The starting design is a 75-residue minibinder against the ferric uptake regulation protein of Candidatus Glassbacteria. It rests on the target with its second helix and two strands. Every structure and outcome here is a prediction, with no binding measurements behind it.

Target sequence: MPEDLTDTFIKFLRDEGYLVTRQRRRIAEIIFTTVGHLSVEDIQNILRQRKISASIASIYRTLDVLIKSGLVVQHRFGKRFKRFEAARQDQHHDHLICNNCGKVMEFKNDTIEELQRQVAKEHSFVITNHKLDIYGHCSKCATN

Starting binder: MRLISDEEAEEIIEELERLAKEYGLSDESFQDVLEDLEEAIENGEEIPDGYELVLEPMRQVEGKPLFDLIFRKKQ

Structure prediction before any mutation:
């Protein structure tokens, strides 16, 4: 429930000595109500559509606290793309990333998961963590 | 619990000015912190006993630290 997450964030702010500001409420609400992987520019544009001006710096100040609270996860896709989303109780999904426009699509494939376990077993590895990002071009960008 | 005093606000502004000169803070970053301070005063934010209002560095953006206004326990 997005309201529950916002209330949780506000409690974290108070408990940890952070100020509860209108801007922090707005940014948290945007992230908790938006499906998908948001860039800082996406957040800024959503605020602008609501007639609210926010610097990139001010958005980062709130994102850092959201990440520290555990309510938001940052993804780094190569050197070019940073994305933010509400933390989910589910395990991480794999990603397809468009090199041209930065579109991010989630996927999970049990056959890929099984193959990763097989490779680790063949090399006597114990898996503690893994990440699969696939880079290429989305249908829009592939058509030129 | 106590309200943010005029003296505390003035000390924060002086410290922010010092940090802005030292680290070359953008006008936007400076104003962001001032707006947070003004909002806290407007809302009647209270500082817990044994705590102080301070500027704390956060992540760097373009090689410069961002600063946040927080309540931190006195040592």
């Amino acid at each position: 429930m997005p309201e529950d997450l916002t209330d949780t964030f506000i409690k974290f702010l108070r408990d940890e000595g952070y100020l509860v500001t209108r801007q922090r409420r707005r940014i948290a609400e945007i992230i908790f109500t938006t499906v998908g992987h948001l860039s800082v520019e996406d957040i800024q544009n959503i605020l602008r559509q609501r007639k609210i001006s926010a610097s990139i710096a001010s958005i980062y100040r709130t994102l850092d606290v959201l990440i520290k609270s555990g309510l938001v996860v940052q993804h780094r896709f190569g050197k070019r793309f940073k994305r933010f989303e509400a933390a989910r109780q589910d395990q991480h999904h794999d990603h397809l990333i468009c090199n041209n426009c930065g579109k991010v699509m989630e996927f999970k494939n049990d056959t890929i998961e099984e193959l990763q376990r097989q490779v680790a077993k063949e090399h006597s590895f114990v898996i503690t963590n893994h990440k699969l990002d696939i880079y290429g071009h989305c249908s829009k960008c592939a058509t030129n | 619990m106590r309200l943010i005093s005029d003296e505390e606000a003035e000390e924060i502004i002086e410290e922010l000015e010092r940090l802005a000169k030292e680290y070359g803070l953008s006008d936007e970053s400076f104003q962001d912190v001032l707006e947070d301070l003004e909002e806290a005063i407007e809302n009647g934010e209270e500082i817990p006993d044994g705590y102080e209002l301070v500027l704390e560095p956060m992540r760097q953006v373009e090689g410069k630290p961002l600063f946040d206004l927080i309540f931190r326990k006195k040592q």

Along the binder's helix, E28 and D32 meet target S55, while D36 and E39 form salt bridges with target R61 and R22, respectively. The first strand lies against target Y60, R61 and D64. The second places D68 between target R24 and R61, then follows the target loop from G17 to L19.

## Mutant 1: D32V and E39M

In the binder's helix, D32 hydrogen-bonds to target S55, while E39 lies against target T21 and holds R22 by both side chain and backbone. The mutant is far less likely to bind than the start, by the model, and has no reliable pose. Both edits trade polar contacts for hydrophobic side chains, so either could be responsible.

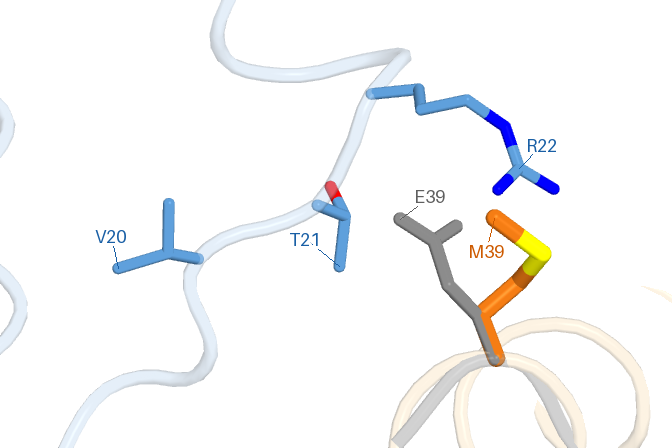
E39M overlaid on the earlier pose, with the old side chain gray, the new one orange, and target V20, T21 and R22 blue. Only one of the repeated predictions is pictured each time, with dashes for its possible hydrogen bonds; a bond that most other predictions lack is treated as absent in the text.

## Mutant 2: M58F and D68A

M58, on the first strand, rests against target R61 and D64, and D68 pairs with target R24 and R61. This mutant scores far below the start. It cannot be placed with confidence. Alanine probably leaves the arginines short of a countercharge, though the rigid phenylalanine may also fit poorly.

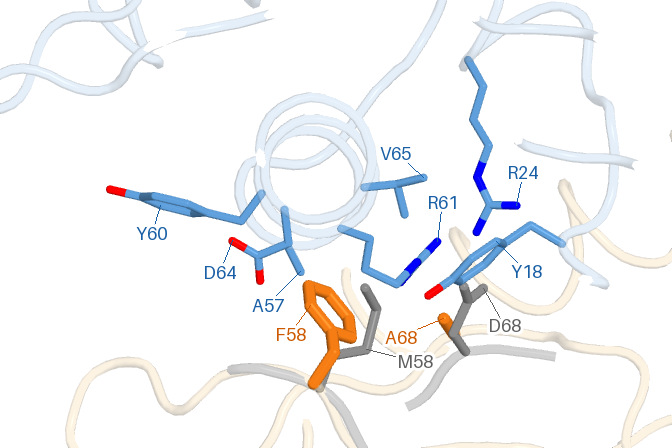
M58F and D68A with target R24, R61 and D64.

## Mutant 3: E28D and R59N

Helix residue E28 touches target S55. On the first strand, R59 lies along target Y60, pairs with D64 and hydrogen-bonds to Q74, close to the like charge of K82. The edits leave the design less likely to bind, by the model. D28 now only grazes target S55, and N59 hardly reaches D64. Lost packing may explain the decline, but the two shortenings are not tested separately.

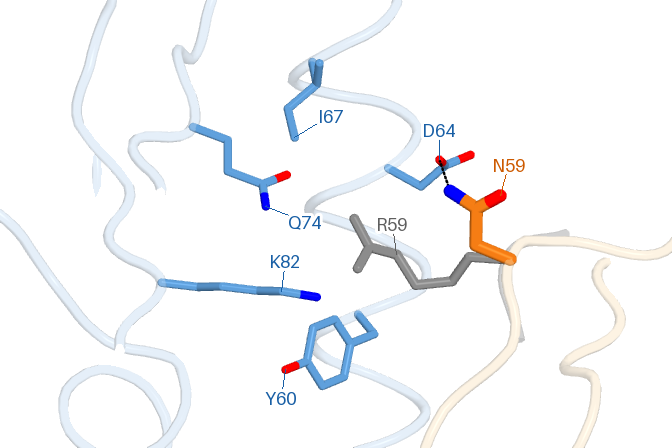
R59N with target Y60, D64, Q74 and K82.

## Mutant 4: E39N and D68W

Both edits replace acids that pair with target arginines: E39 with R22, and D68 with R24 and R61. The result scores far below the start, and no dependable pose emerges. Losing negative charge opposite this basic surface is a likely cause, perhaps compounded by tryptophan's bulk.

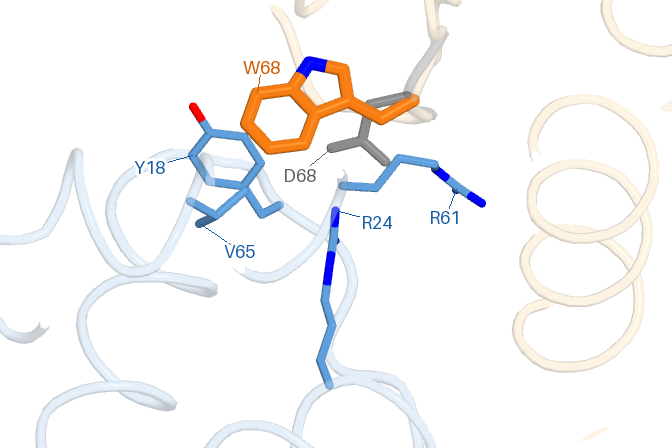
D68W overlaid on the earlier pose, with target Y18, R24, R61 and V65.

## Mutant 5: E42W and M58Y

Helix residue E42 only brushes target R22, whereas M58 sits against target R61 and D64. By the model, binding becomes much less likely. The pose is too uncertain to show why, although a stiff ring may not fit where flexible methionine does.

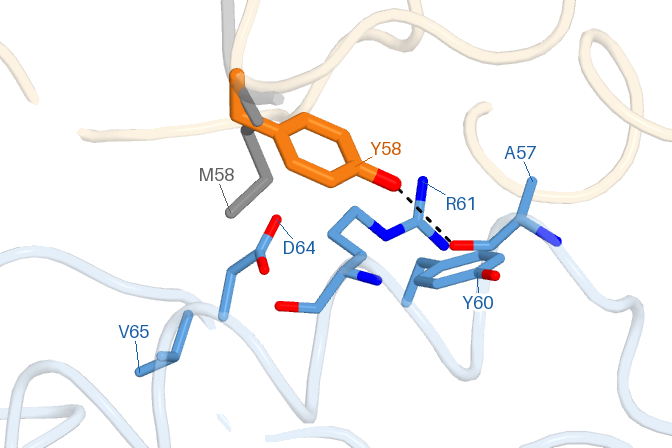
M58Y with target Y60, R61, D64 and V65.

## Mutant 6: L69F and I70F

These second-strand neighbours line the target loop, L69 against L19 and I70 against Y18. With phenylalanine at both, the design scores far below the start. Its placement is unresolved. Since both positions stay hydrophobic, the size or shape of at least one ring is the likelier problem.

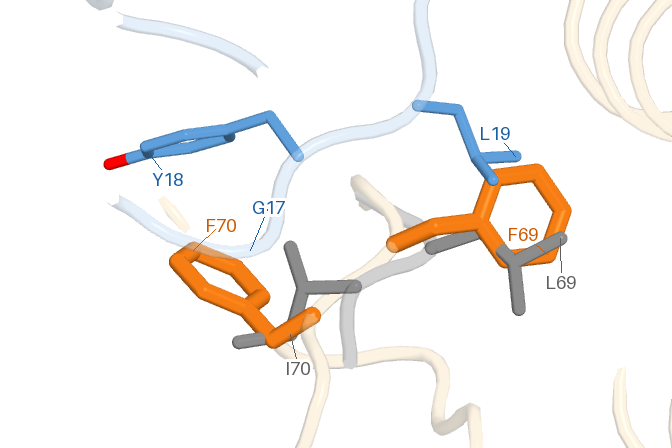
L69F and I70F beside target G17, Y18 and L19.

## Mutant 7: E28D and S29A

In the helix, E28 rests on target S55 and S29 makes glancing contact with target A57. This mutant is more likely to bind than the start, by the model, and both edits are carried forward. D28 still meets target S55, A29 has no lasting contact, and binder D32 gains packing and a hydrogen bond to the backbone of target S58. Alanine may steady the helix, or the shorter acid may let it settle closer.

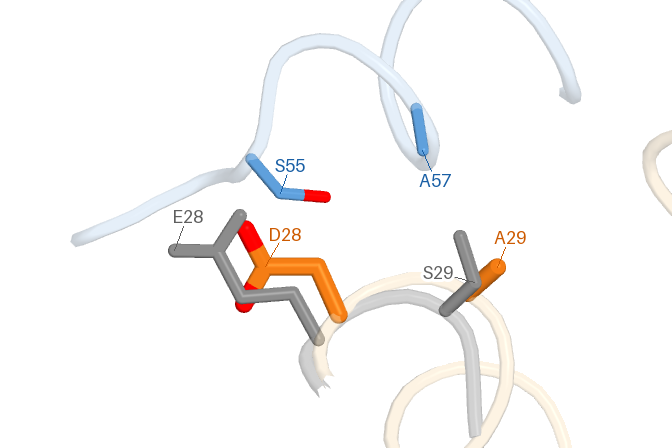
E28D and S29A with target S55 and A57.

## Mutant 8: E39R and R59K

Binder E39 pairs with target R22, while R59 lies on target Y60 and pairs with D64. The mutant scores far below the best design so far and lacks a trustworthy pose. Lysine preserves the charge at 59, so suspicion falls mainly on E39R, which would set one arginine against another.

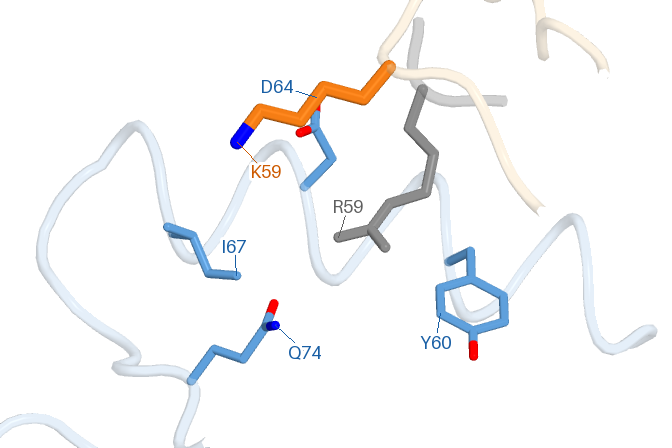
R59K with target Y60, D64, I67 and Q74.

## Mutant 9: M58R and L69V

On the strands, M58 contacts target R61 and L69 contacts target L19. The model makes this pair far less likely to bind and finds no convincing placement. Arginine could repel target R61, and valine may be too short to cover L19.

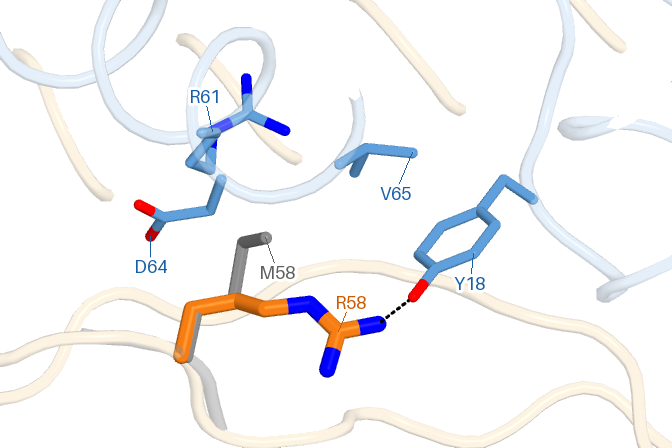
M58R with target Y18, R61, D64 and V65.

## Mutant 10: D32S and I70M

Helix residue D32 hydrogen-bonds to target S55 and the backbone of S58, and strand residue I70 leans on target Y18. The mutant scores above the best design so far and takes its place, with both edits kept.

S32 fits against target A57 and S58, and its backbone hydrogen-bonds to R61. M70 stays on target Y18. Binder D28 gains hydrogen bonds to target S55 and the backbones of I56 and A57, while binder R59 loses its salt bridge to D64. The smaller serine may let D28 cap the start of the target helix, where free backbone NH groups suit an acid, though M70 could also contribute.

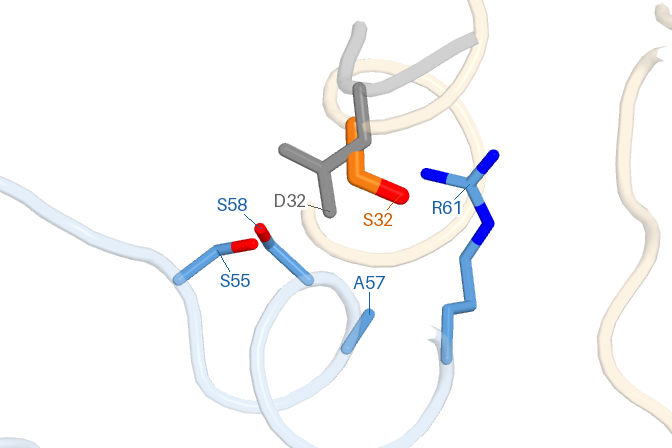
D32S with target S55, A57, S58 and R61.

## Mutant 11: E62D and R72L

Loop residue E62 hydrogen-bonds to target Y60, and R72, on the second strand, to the backbone of target E16. The design scores about level with the best so far, and the edits are not kept. Neither new residue holds a steady contact, while binder D28 gains packing on target A57. These peripheral hydrogen bonds appear to add little.

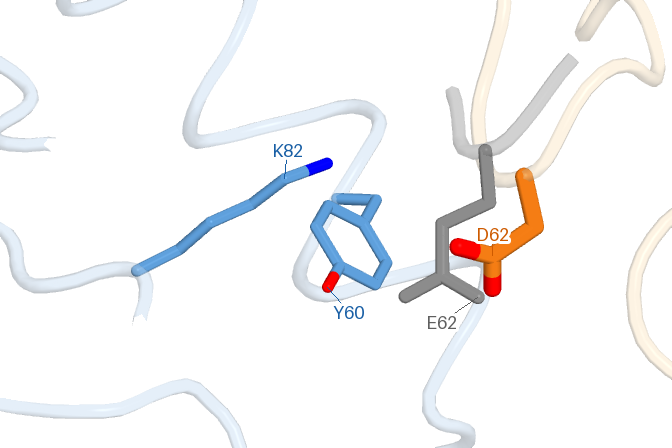
E62D with target Y60 and K82.

## Mutant 12: D36Q and F71V

From the helix, D36 touches target T21 and pairs with R61. Strand residue F71 covers target G17 and L19 and shares a backbone hydrogen bond with G17. Binding is far less likely after these edits, by the model. Q36 offers target R61 only a neutral hydrogen bond, and V71 keeps G17 but loses L19. Binder L66 and F67 also let go of R61. Both the lost charge and the lost ring may matter.

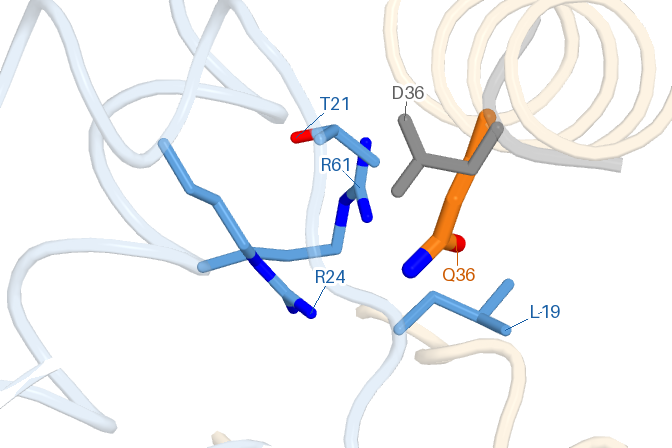
D36Q with target L19, T21, R24 and R61.

## Mutant 13: F67V and L69Q

On the second strand, F67 hydrogen-bonds through its backbone to target R61, and L69 sits against target L19. This mutant scores far below the best design so far, with no settled pose. Polar glutamine is plausibly a poor partner for L19, and valine at 67 might disturb the strand's support within the binder.

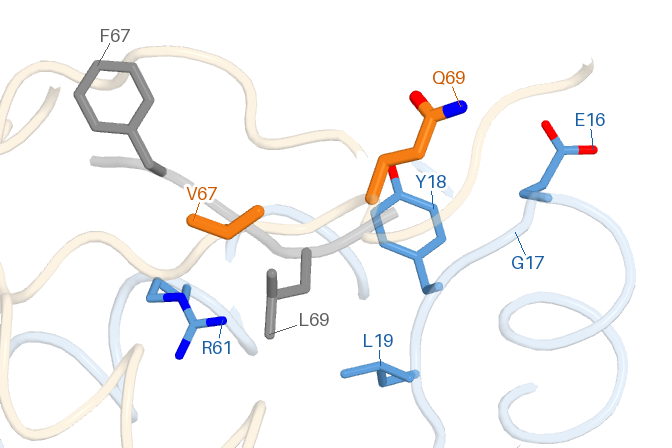
L69Q and F67V overlaid on the earlier pose, with target G17, Y18, L19 and R61.

## Mutant 14: R59M and M70V

By now binder R59 only skims target D64, while M70 lies on target Y18. The mutant is more likely to bind, by the model, and becomes the best design so far. M59 lies against target Y60 and D64, with a hydrogen bond from its own backbone to D64. V70 touches target G17 as well as Y18. Methionine seems to restore packing that arginine no longer supplied, and β-branched valine suits a strand, so the gain may come from either.

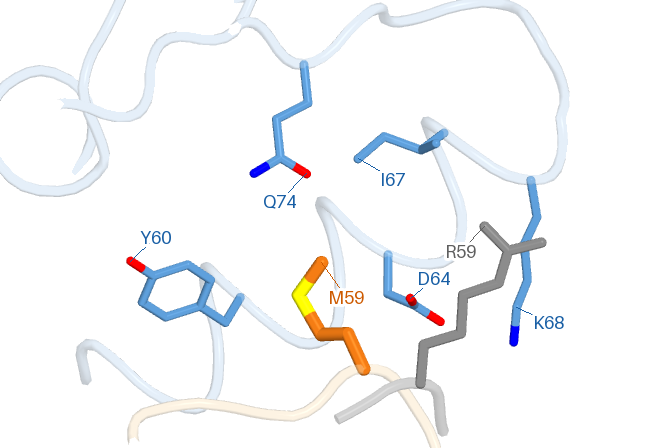
R59M with target Y60, D64, I67 and Q74.

## Mutant 15: E42Q and M58E

Binder E42 is just within reach of target R22, and M58 rests on target R61 and D64. The pair scores below the best design so far. Q42 makes no stable contact, and binder E39 loses its packing on R22. E58 no longer lies on target R61 and sits next to the acidic D64, where repulsion is a likely cost.

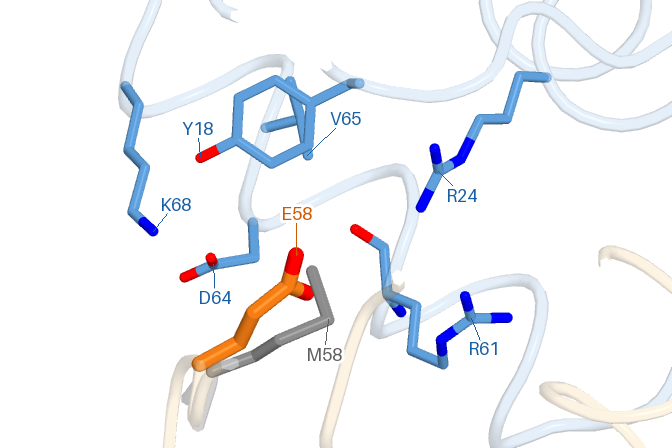
M58E with target R24, R61, D64 and K68.

## Mutant 16: V33M and D68E

Helix residue V33 touches target R61, and strand residue D68 bridges target R24 and R61. By the model, the mutant is much less likely to bind. Yet both new residues keep those contacts, E68 adds target Y18, and binder S32 gains a hydrogen bond to R61. What disappears are the backbone hydrogen bonds from binder M59 to target D64 and from binder F67 to R61. The longer side chains may push the strands out of position.

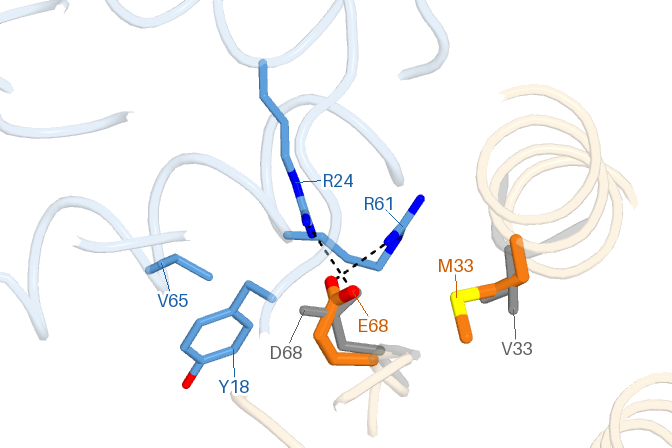
D68E and V33M with target Y18, R24, R61 and V65.

## Mutant 17: E42A and D68N

Binder E42 has only a marginal contact with target R22, while D68 forms salt bridges with target R24 and R61. The result scores far below the best design so far. A42 has no steady contact, and N68 hydrogen-bonds to both arginines and touches target Y18. Binder D36 gains a salt bridge to target R24 but leaves T21. Because asparagine nearly matches aspartate in shape, the missing charge at 68 is the likeliest cause, though E42A is not ruled out.

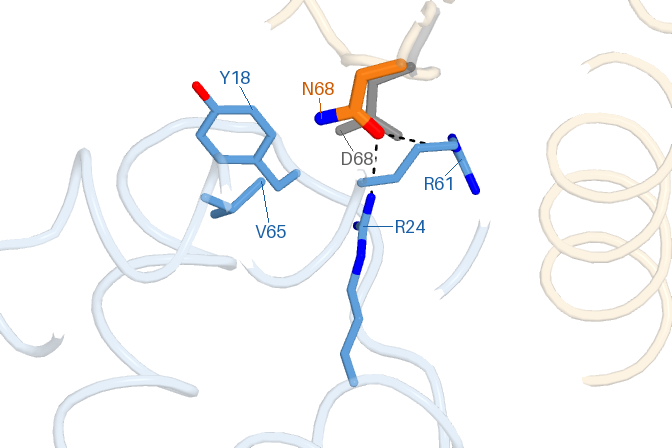
D68N with target Y18, R24, R61 and V65.

## Mutant 18: D36E and V61Q

Binder D36 meets target T21 and R61, and V61, on the first strand, rests on target Y60. The model rates this mutant far less likely to bind. E36 keeps its partners and adds target L19 and R24, Q61 stays on Y60, and binder S32 and L66 gain contacts. Binder F67 does lose its backbone hydrogen bond to target R61, but the contacts do not readily explain so large a drop.

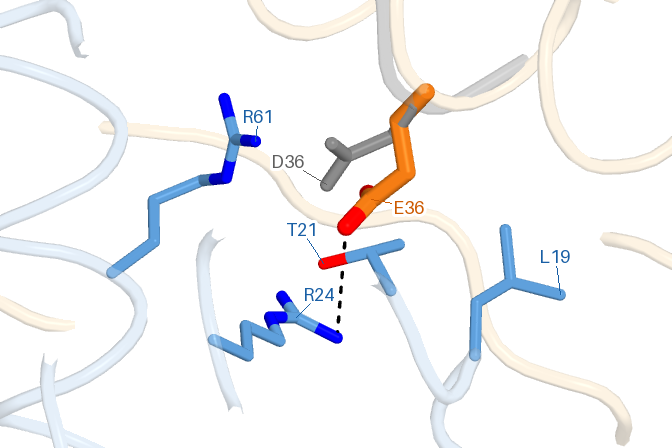
D36E with target L19, T21, R24 and R61.

## Mutant 19: E45D and F67H

Loop residue E45 lies against target L19, and the backbone of F67 hydrogen-bonds to target R61. Binding is about as likely as before, by the model, and neither edit is kept. D45 scarcely reaches L19, while H67 preserves the hydrogen bond. That bond uses the main chain, which may be why another ring is tolerated.

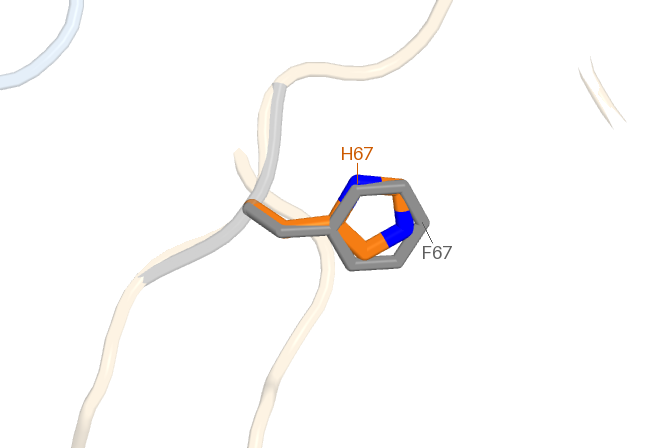
F67H, with no target residue near enough to be drawn.

## The final design

The best design overall is mutant 14, which scores far above the start and has a confidently predicted interface. Relative to the starting sequence it carries E28D, S29A, D32S, R59M and I70V.

Final binder: MRLISDEEAEEIIEELERLAKEYGLSDDAFQSVLEDLEEAIENGEEIPDGYELVLEPMMQVEGKPLFDLVFRKKQ

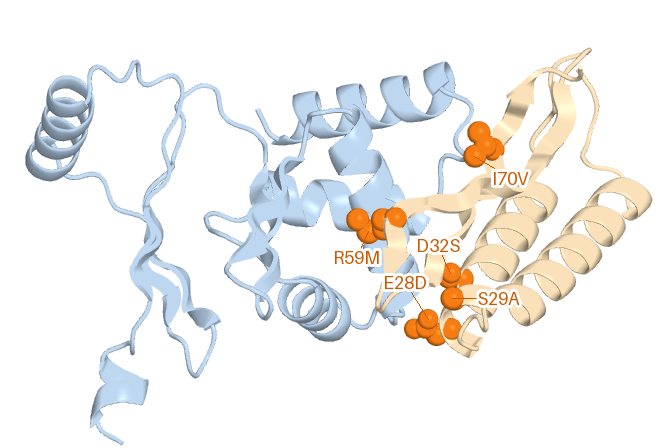
The final complex, with the target pale blue, the binder pale orange and the side chains that differ from the start as orange spheres.

## What this target wants

Because the edits come in pairs, preferences at single positions are inferences. Above all, the predictions favor binder acids facing the target's arginines: E39 at R22, D36 at R61, and D68 between R24 and R61. Every mutant that alters one of these scores far lower, even with glutamate in place of aspartate, so length appears to matter along with charge.

Around these acids, the predictions favor hydrophobic side chains of fitting size. Binder M58, M59 and V61 cover the target helix at Y60, R61 and D64, while binder L69, V70 and F71 cover the target loop from G17 to L19. Near target S55 to S58, short side chains do best, as in binder D28, A29 and S32. Binder positions 45, 62 and 72 seem more forgiving.

The predictions argue against neutralizing or reversing the key acids, placing rings or charges at binder position 58, and replacing the leucine at 69. They also favor keeping the backbone hydrogen bonds of binder M59 and F67 over adding contacts with longer side chains.